Q: The target is a 2Fe-2S ferredoxin-type domain-containing protein from Pseudobdellovibrionaceae, possibly one domain of it: MTIYFSSTKPQLAPIATSANDSKNKSLMSLLLEANRPVASSCKGDGICGKCRVRVLNGQSNLSPQTELEIKTKSKNNVDESERLSCQTHVLGDITIDTSYW

The starting design is a 92-residue minibinder: GSRRLQRLRDQIDAADITITSLKLAARPGGEPENIRRFIETFVPDPEAAERMIVHFIRIKRTSSPAELERMIAAAEREHDRLWREFQRARRQ

Backbone model:
Amino acid sequence: MTIYFSSTKPQLAPIATSANDSKNKSLMSLLLEANRPVASSCKGDGICGKCRVRVLNGQSNLSPQTELEIKTKSKNNVDESERLSCQTHVLGDITIDTSYW
Amino acid sequence: GSRRLQRLRDQIDAADITITSLKLAARPGGEPENIRRFIETFVPDPEAAERMIVHFIRIKRTSSPAELERMIAAAEREHDRLWREFQRARRQ
């Protein structure tokens, strides 16, 4: 399965991942391993909201939002189209974007 | 107490802003506008945000890749230290 980026950012190569890695690692971990500079004050504990990414396509291919993620998104005014990458596992092909990389 | 936890949270947030801004500065072909967008998103005080933007754009212009790597490593060590201290203090 593959993580794609916005067509407006062709310099960002898609990230290929295995089902095993996706099950064991969050989307944030996969992005950091591929040198995408996703921010996180809380080191992935799900409480700061900085790890947000916008989902352009493949929302049904992401793990369900946890109660923690929903609460943190509400507290930090994170849009419904965004997911906290530290609380998210990839289950199929997706396309994502951020405002700053 | 509570004041200590808040000071630690503020220091941790500042360290994260530093790490991410330096990583953006170090990206090959990265545009300075990425630094501006990041800081404007996560630093609410507009005067503080502008000072930080100017600061990190200058670092991007004037630093070698090796210097940026050293700055990133130092900032990551500081974040790790503060985070461990925060976790200890929170358990108290």

What is the site like?

A: It is mostly loops, with nonpolar surface at target P37, A39, Y100 and W101, a polar stretch from S40 to D45, and positive charges at K43, K50 and R52. All structures and outcomes here are a model's predictions, plausible but unverified by measurement.

Q: Do the binder mutations D to Y at position 13 and H to Y at position 79 give the target a stronger partner?

A: No, a far weaker one is predicted. Binder position 13 gives up a hydrogen bond to target S41 and a salt bridge with K50, while position 79 shifts its backbone hydrogen bond from target S41 to S40. Either mutation could be responsible.

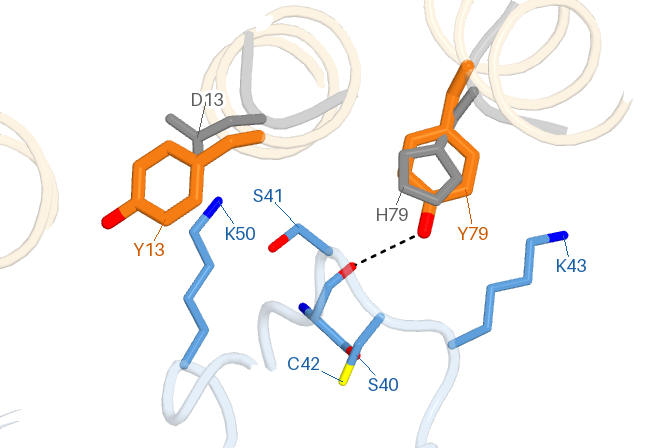
D to Y at position 13 and H to Y at position 79 near target S41 and K50, with old side chains gray, new ones orange and target residues blue. Each close-up shows one of several predicted models, with close polar atoms joined by dashes; the description keeps to bonds found in a majority of the models.

Q: What is expected from R to S at position 37 with F to D at position 42?

A: Likely impaired binding. In helix 2, the aspartate pairs with target K50, but that may not repay the lost phenylalanine packing against K50 and R52.

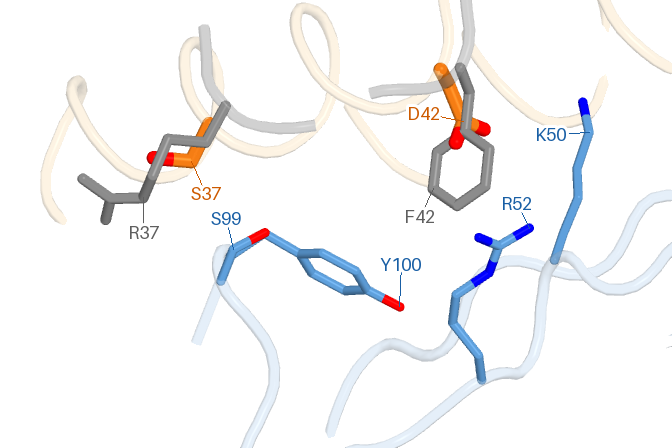
R to S at position 37 and F to D at position 42, near target K50 and S99.

Q: With I to R at position 12 and D to K at position 80, would binding suffer?

A: Yes, it is predicted to suffer. The arginine still rests against target S41, but reversing the charge at position 80 removes a salt bridge with target K43. Binder D13 also loses its bridge to target K50.

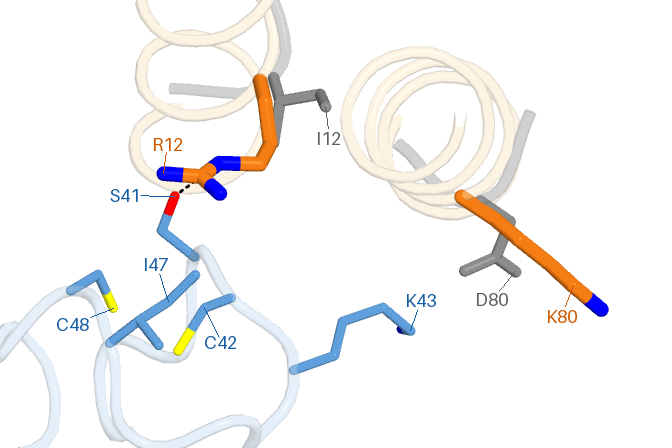
I to R at position 12 and D to K at position 80, near target S41 and K43.

Q: If the binder carried T to V at position 20 and R to M at position 27, would binding get stronger?

A: Yes, in the model, and this variant becomes the parent sequence. Valine offers target A39 a wholly nonpolar neighbor. The loop methionine keeps contact with target P37 and loses a hydrogen bond to N35's backbone, but removes a positive charge near target R36. Both mutations may help.

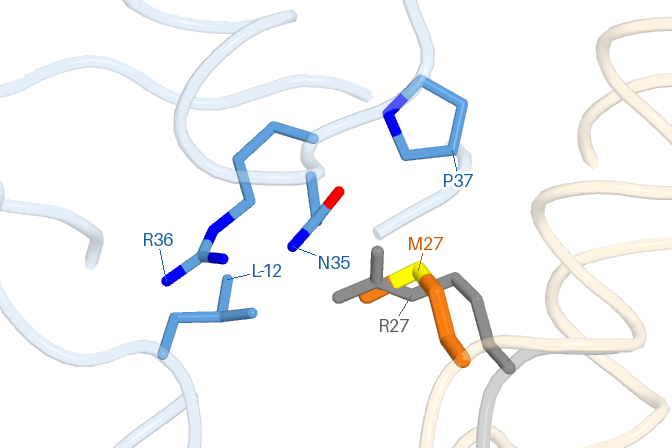
R to M at position 27, near target R36 and P37.

Q: Is a variant with K to A at position 23 and T to F at position 41 tighter or looser than the parent sequence?

A: Looser, by prediction. Alanine still meets target P37, but phenylalanine cannot keep threonine's hydrogen bond to target S99 and makes little contact in return.

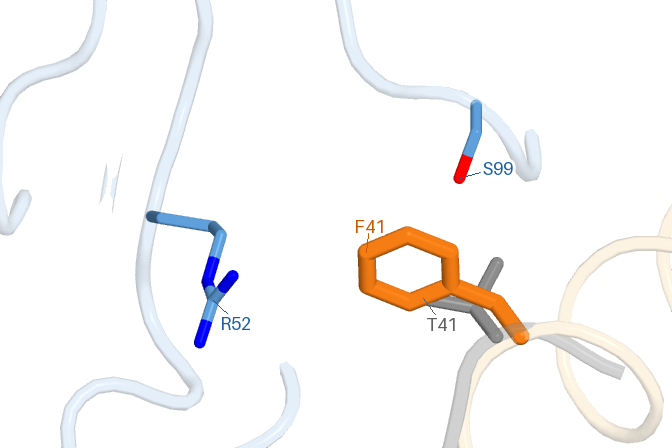
T to F at position 41, near target R52 and S99.

Q: Should I worry about L to M at position 24 with M to L at position 27?

A: Yes, binding is predicted to worsen greatly. Position 24 keeps its partners, but position 27 moves from target P37 to L12, and helix 2 loses contacts with target S99 and A39. Shape may matter as much as hydrophobicity here.

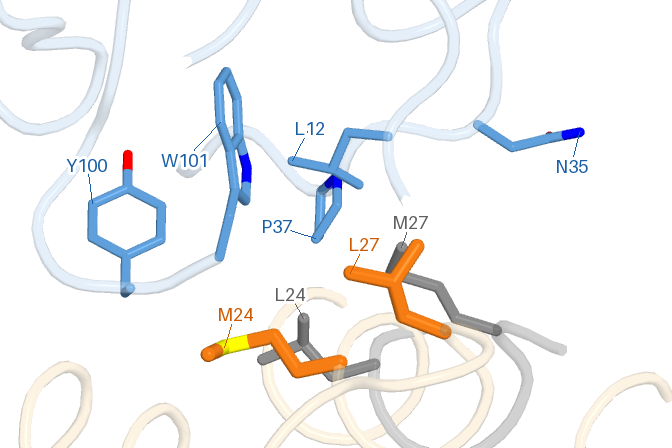
L to M at position 24 and M to L at position 27, near target L12 and P37.

Q: Do I to T at position 12 and D to N at position 16 make a stronger partner?

A: Yes, a stronger one is predicted, and both carry forward. Threonine only grazes target S41, while asparagine keeps the hydrogen bond to target S40's backbone. The benefit may lie farther along, where binder V20 gains target Y100, and binder L24 and M27 reach target W101.

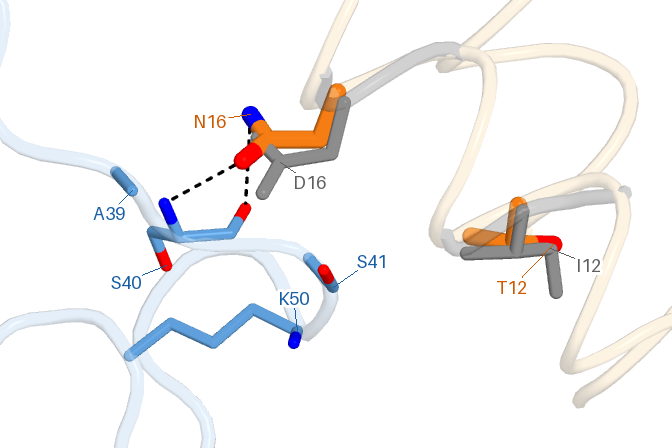
I to T at position 12 and D to N at position 16, near target S40 and S41.

Q: What is the expected outcome of N to Q at position 34 with F to L at position 42?

A: Likely much impaired binding. Glutamine adds a hydrogen bond to target W101's backbone, but leucine scarcely reaches target K50, and binder positions 20, 24 and 27 lose their newly gained aromatic contacts.

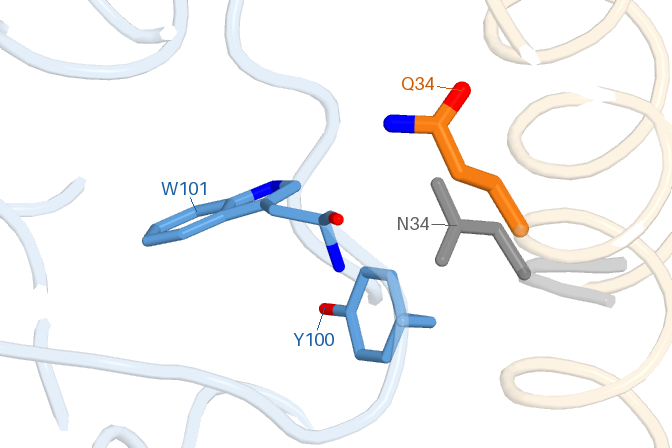
N to Q at position 34, near target Y100 and W101.

Q: Would binding suffer from N to Q at position 16 and L to I at position 24?

A: No, it is predicted to hold steady, and the parent sequence stays. Glutamine trades the hydrogen bond to target S40 for contact with A39. Isoleucine keeps only target Y100, while binder T12 settles against target S41. Gains and losses may cancel.

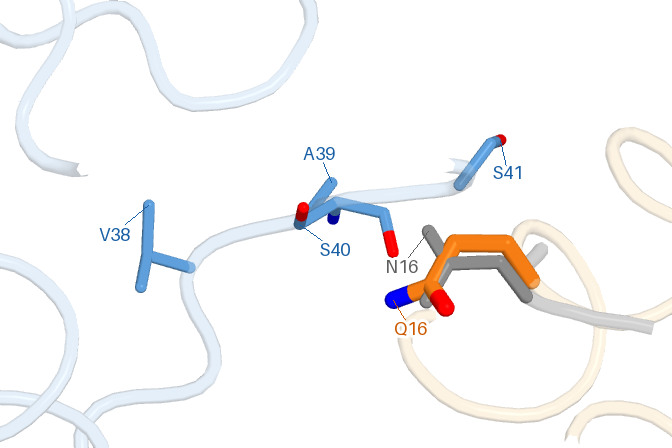
N to Q at position 16, near target A39 and S40.

Q: Would N to R at position 34 and H to D at position 79 strengthen binding?

A: No, it is expected to weaken instead. Arginine keeps contact with target Y100. Aspartate forms a salt bridge with target K43, but histidine's packing and backbone hydrogen bond at target S41 disappear, and may be worth more.

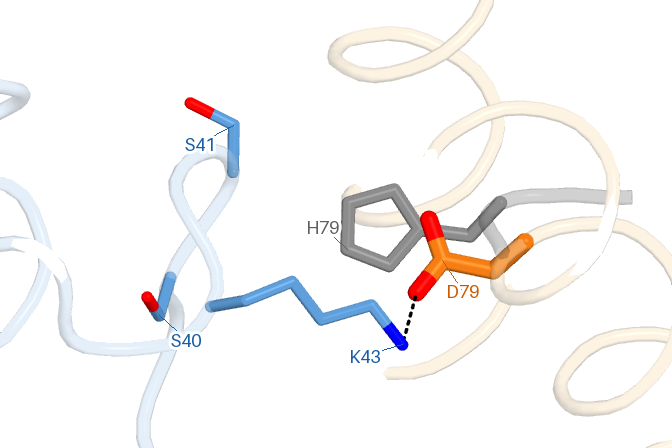
H to D at position 79, near target S41 and K43.

Q: Is binding tighter or looser with V to F at position 20, L to F at position 24 and F to D at position 42?

A: Far looser, as modelled. The binder cannot be placed reliably, so contacts offer no explanation. Crowding by two new rings is one possibility.

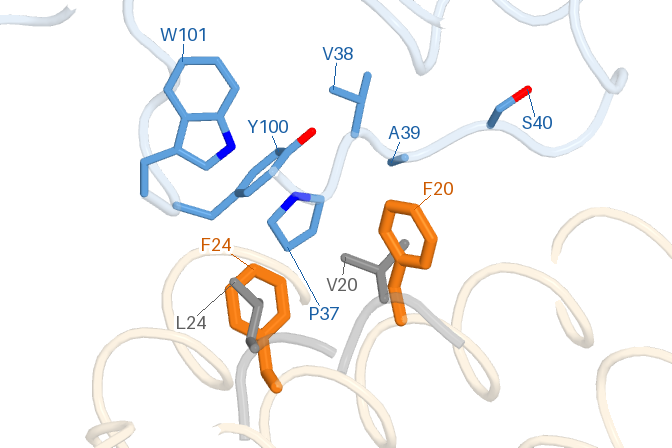
V to F at position 20 and L to F at position 24, with target P37, A39 and Y100.

Q: Should I be concerned about F to Y at position 38 with F to M at position 42?

A: Yes, predicted binding falls sharply. Tyrosine keeps target Y100 but loses A39, and methionine hardly meets target K50. The paired phenylalanines seem to fit this surface better.

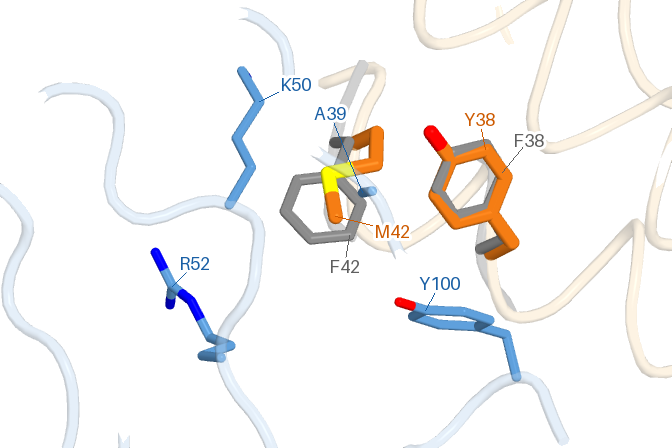
F to Y at position 38 and F to M at position 42, near target A39, K50 and Y100.

Q: Does the target get a stronger partner from K to I at position 23, L to F at position 24 and H to M at position 79?

A: No, a weaker one is predicted, despite new hydrogen bonds from helix 2. Isoleucine keeps target P37, but phenylalanine loses target W101, and methionine cannot supply histidine's hydrogen bond to target S41. Binder V20 also loses its packing.

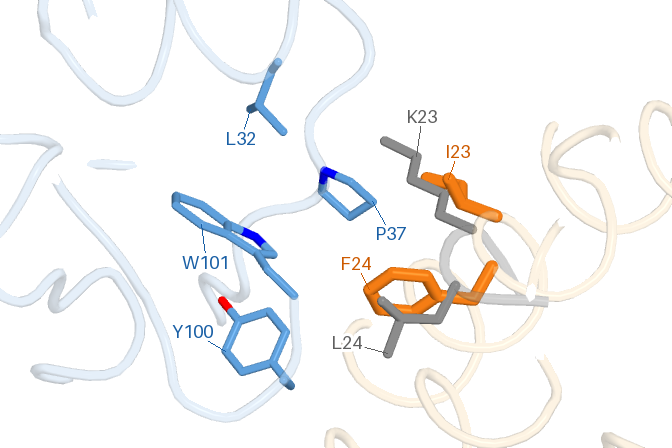
K to I at position 23 and L to F at position 24, near target P37 and W101.

Q: What should I expect from V to I at position 20 with R to F at position 37?

A: Likely impaired binding. Isoleucine adds target P37 and V38, but phenylalanine only brushes target S99 and Y100, and binder L24 and M27 lose target W101. Extra contact at one position may cost contact nearby.

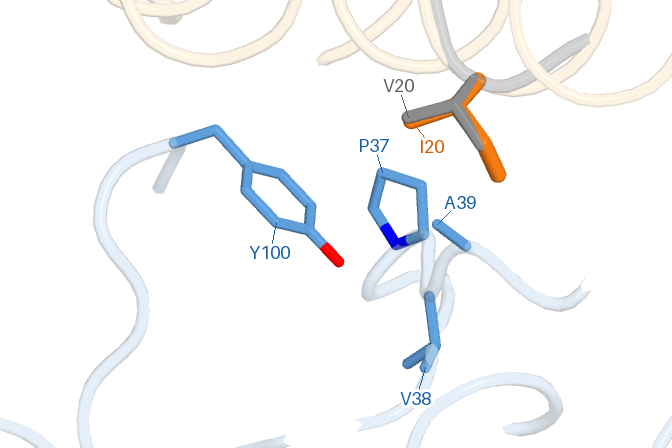
V to I at position 20, near target P37, V38 and A39.

Q: Would W to Y at position 83 and Q to L at position 87 hurt binding?

A: No, predicted binding actually improves, and this becomes the parent sequence. In helix 4, tyrosine preserves the packing against target C42, K43 and D45, adding hydrogen bonds to D45 and C42's backbone. These may outweigh the bond to D45 that leaves with the glutamine.

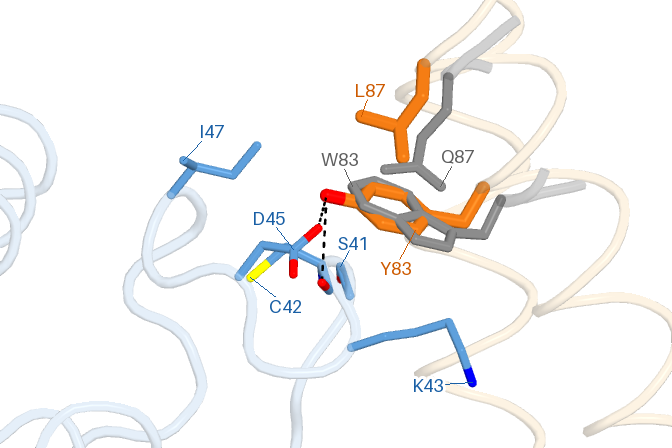
W to Y at position 83 and Q to L at position 87, near target C42 and D45.

Q: With D to P at position 13, F to M at position 38 and F to L at position 42, would binding get stronger?

A: No, it is predicted to weaken greatly. Proline removes the hydrogen bond to target S41 and may strain helix 1. Methionine loses target A39, and leucine loses target K50 and Y100.

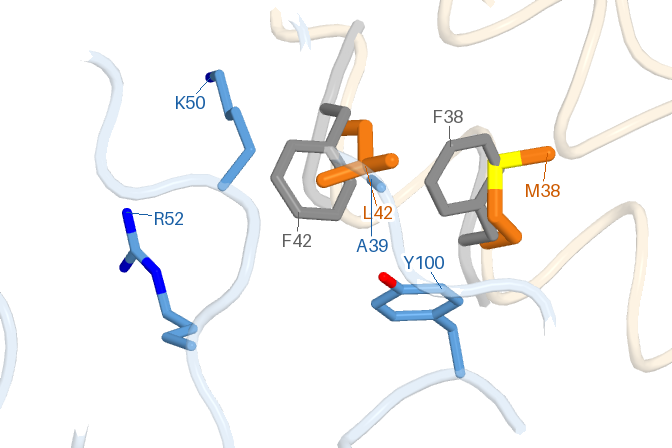
F to M at position 38 and F to L at position 42, near target A39, K50 and Y100.

Q: Is the variant with T to E at position 41, P to R at position 46 and D to S at position 80 tighter or looser?

A: Tighter, by prediction, and all three carry forward. Glutamate forms a salt bridge with target R52 and a hydrogen bond to S99, a plausible source of the gain. Serine holds target K43 by a hydrogen bond instead of a salt bridge, and the new arginine makes no lasting target contact.

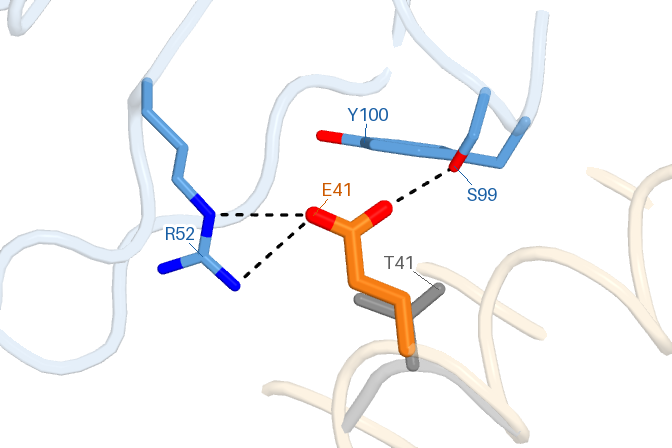
T to E at position 41, near target R52 and S99.

Q: Should K to F at position 23, L to I at position 24 and S to L at position 80 worry me?

A: Yes, binding is predicted to worsen. Phenylalanine adds target N35, but binder positions 24 and 27 lose target W101. Leucine cannot hydrogen bond to target K43, although binder E76 now pairs with that lysine.

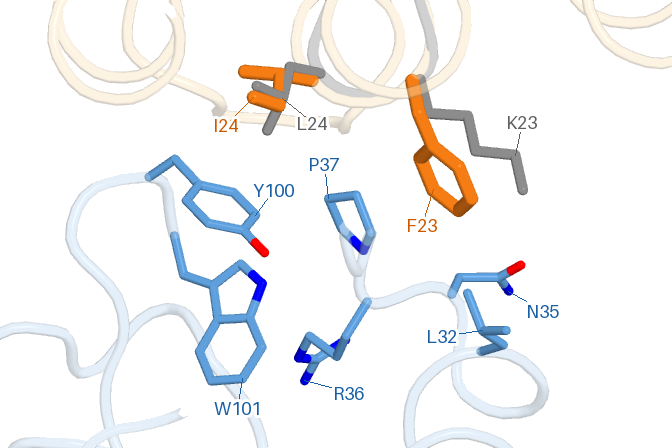
K to F at position 23 and L to I at position 24, near target N35 and W101.

Q: Which design comes out best overall?

A: The parent sequence that adds the mutations at positions 41, 46 and 80 to those kept at 12, 16, 20, 27, 83 and 87. Its interface is modelled with confidence, and it is predicted to bind far better than the start: GSRRLQRLRDQTDAANITIVSLKLAAMPGGEPENIRRFIEEFVPDREAAERMIVHFIRIKRTSSPAELERMIAAAEREHSRLYREFLRARRQ

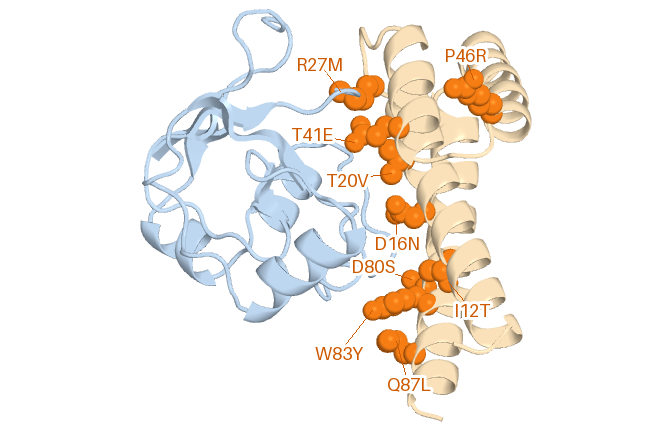
The final complex, with the target pale blue, the binder pale orange and side chains that differ from the start as orange spheres.

Q: What does this target want from a binder?

A: The predictions favor moderately sized nonpolar side chains, binder V20, L24 and M27, against target P37, A39, Y100 and W101, with binder F38 and F42 alongside. Around them, they favor hydrogen bonding: binder D13, N16 and H79 to target S40 and S41, binder S80 to target K43, and binder Y83 to target C42 and D45. An acidic binder E41 complements target R52.

Because the mutations come in groups, each position's role is an inference. Still, every variant replacing binder D13, F38, F42 or H79 fares worse. The predictions also argue against bulky rings at binder positions 20 and 24, a positive charge facing target R36 or K43, and trading established packing for a salt bridge.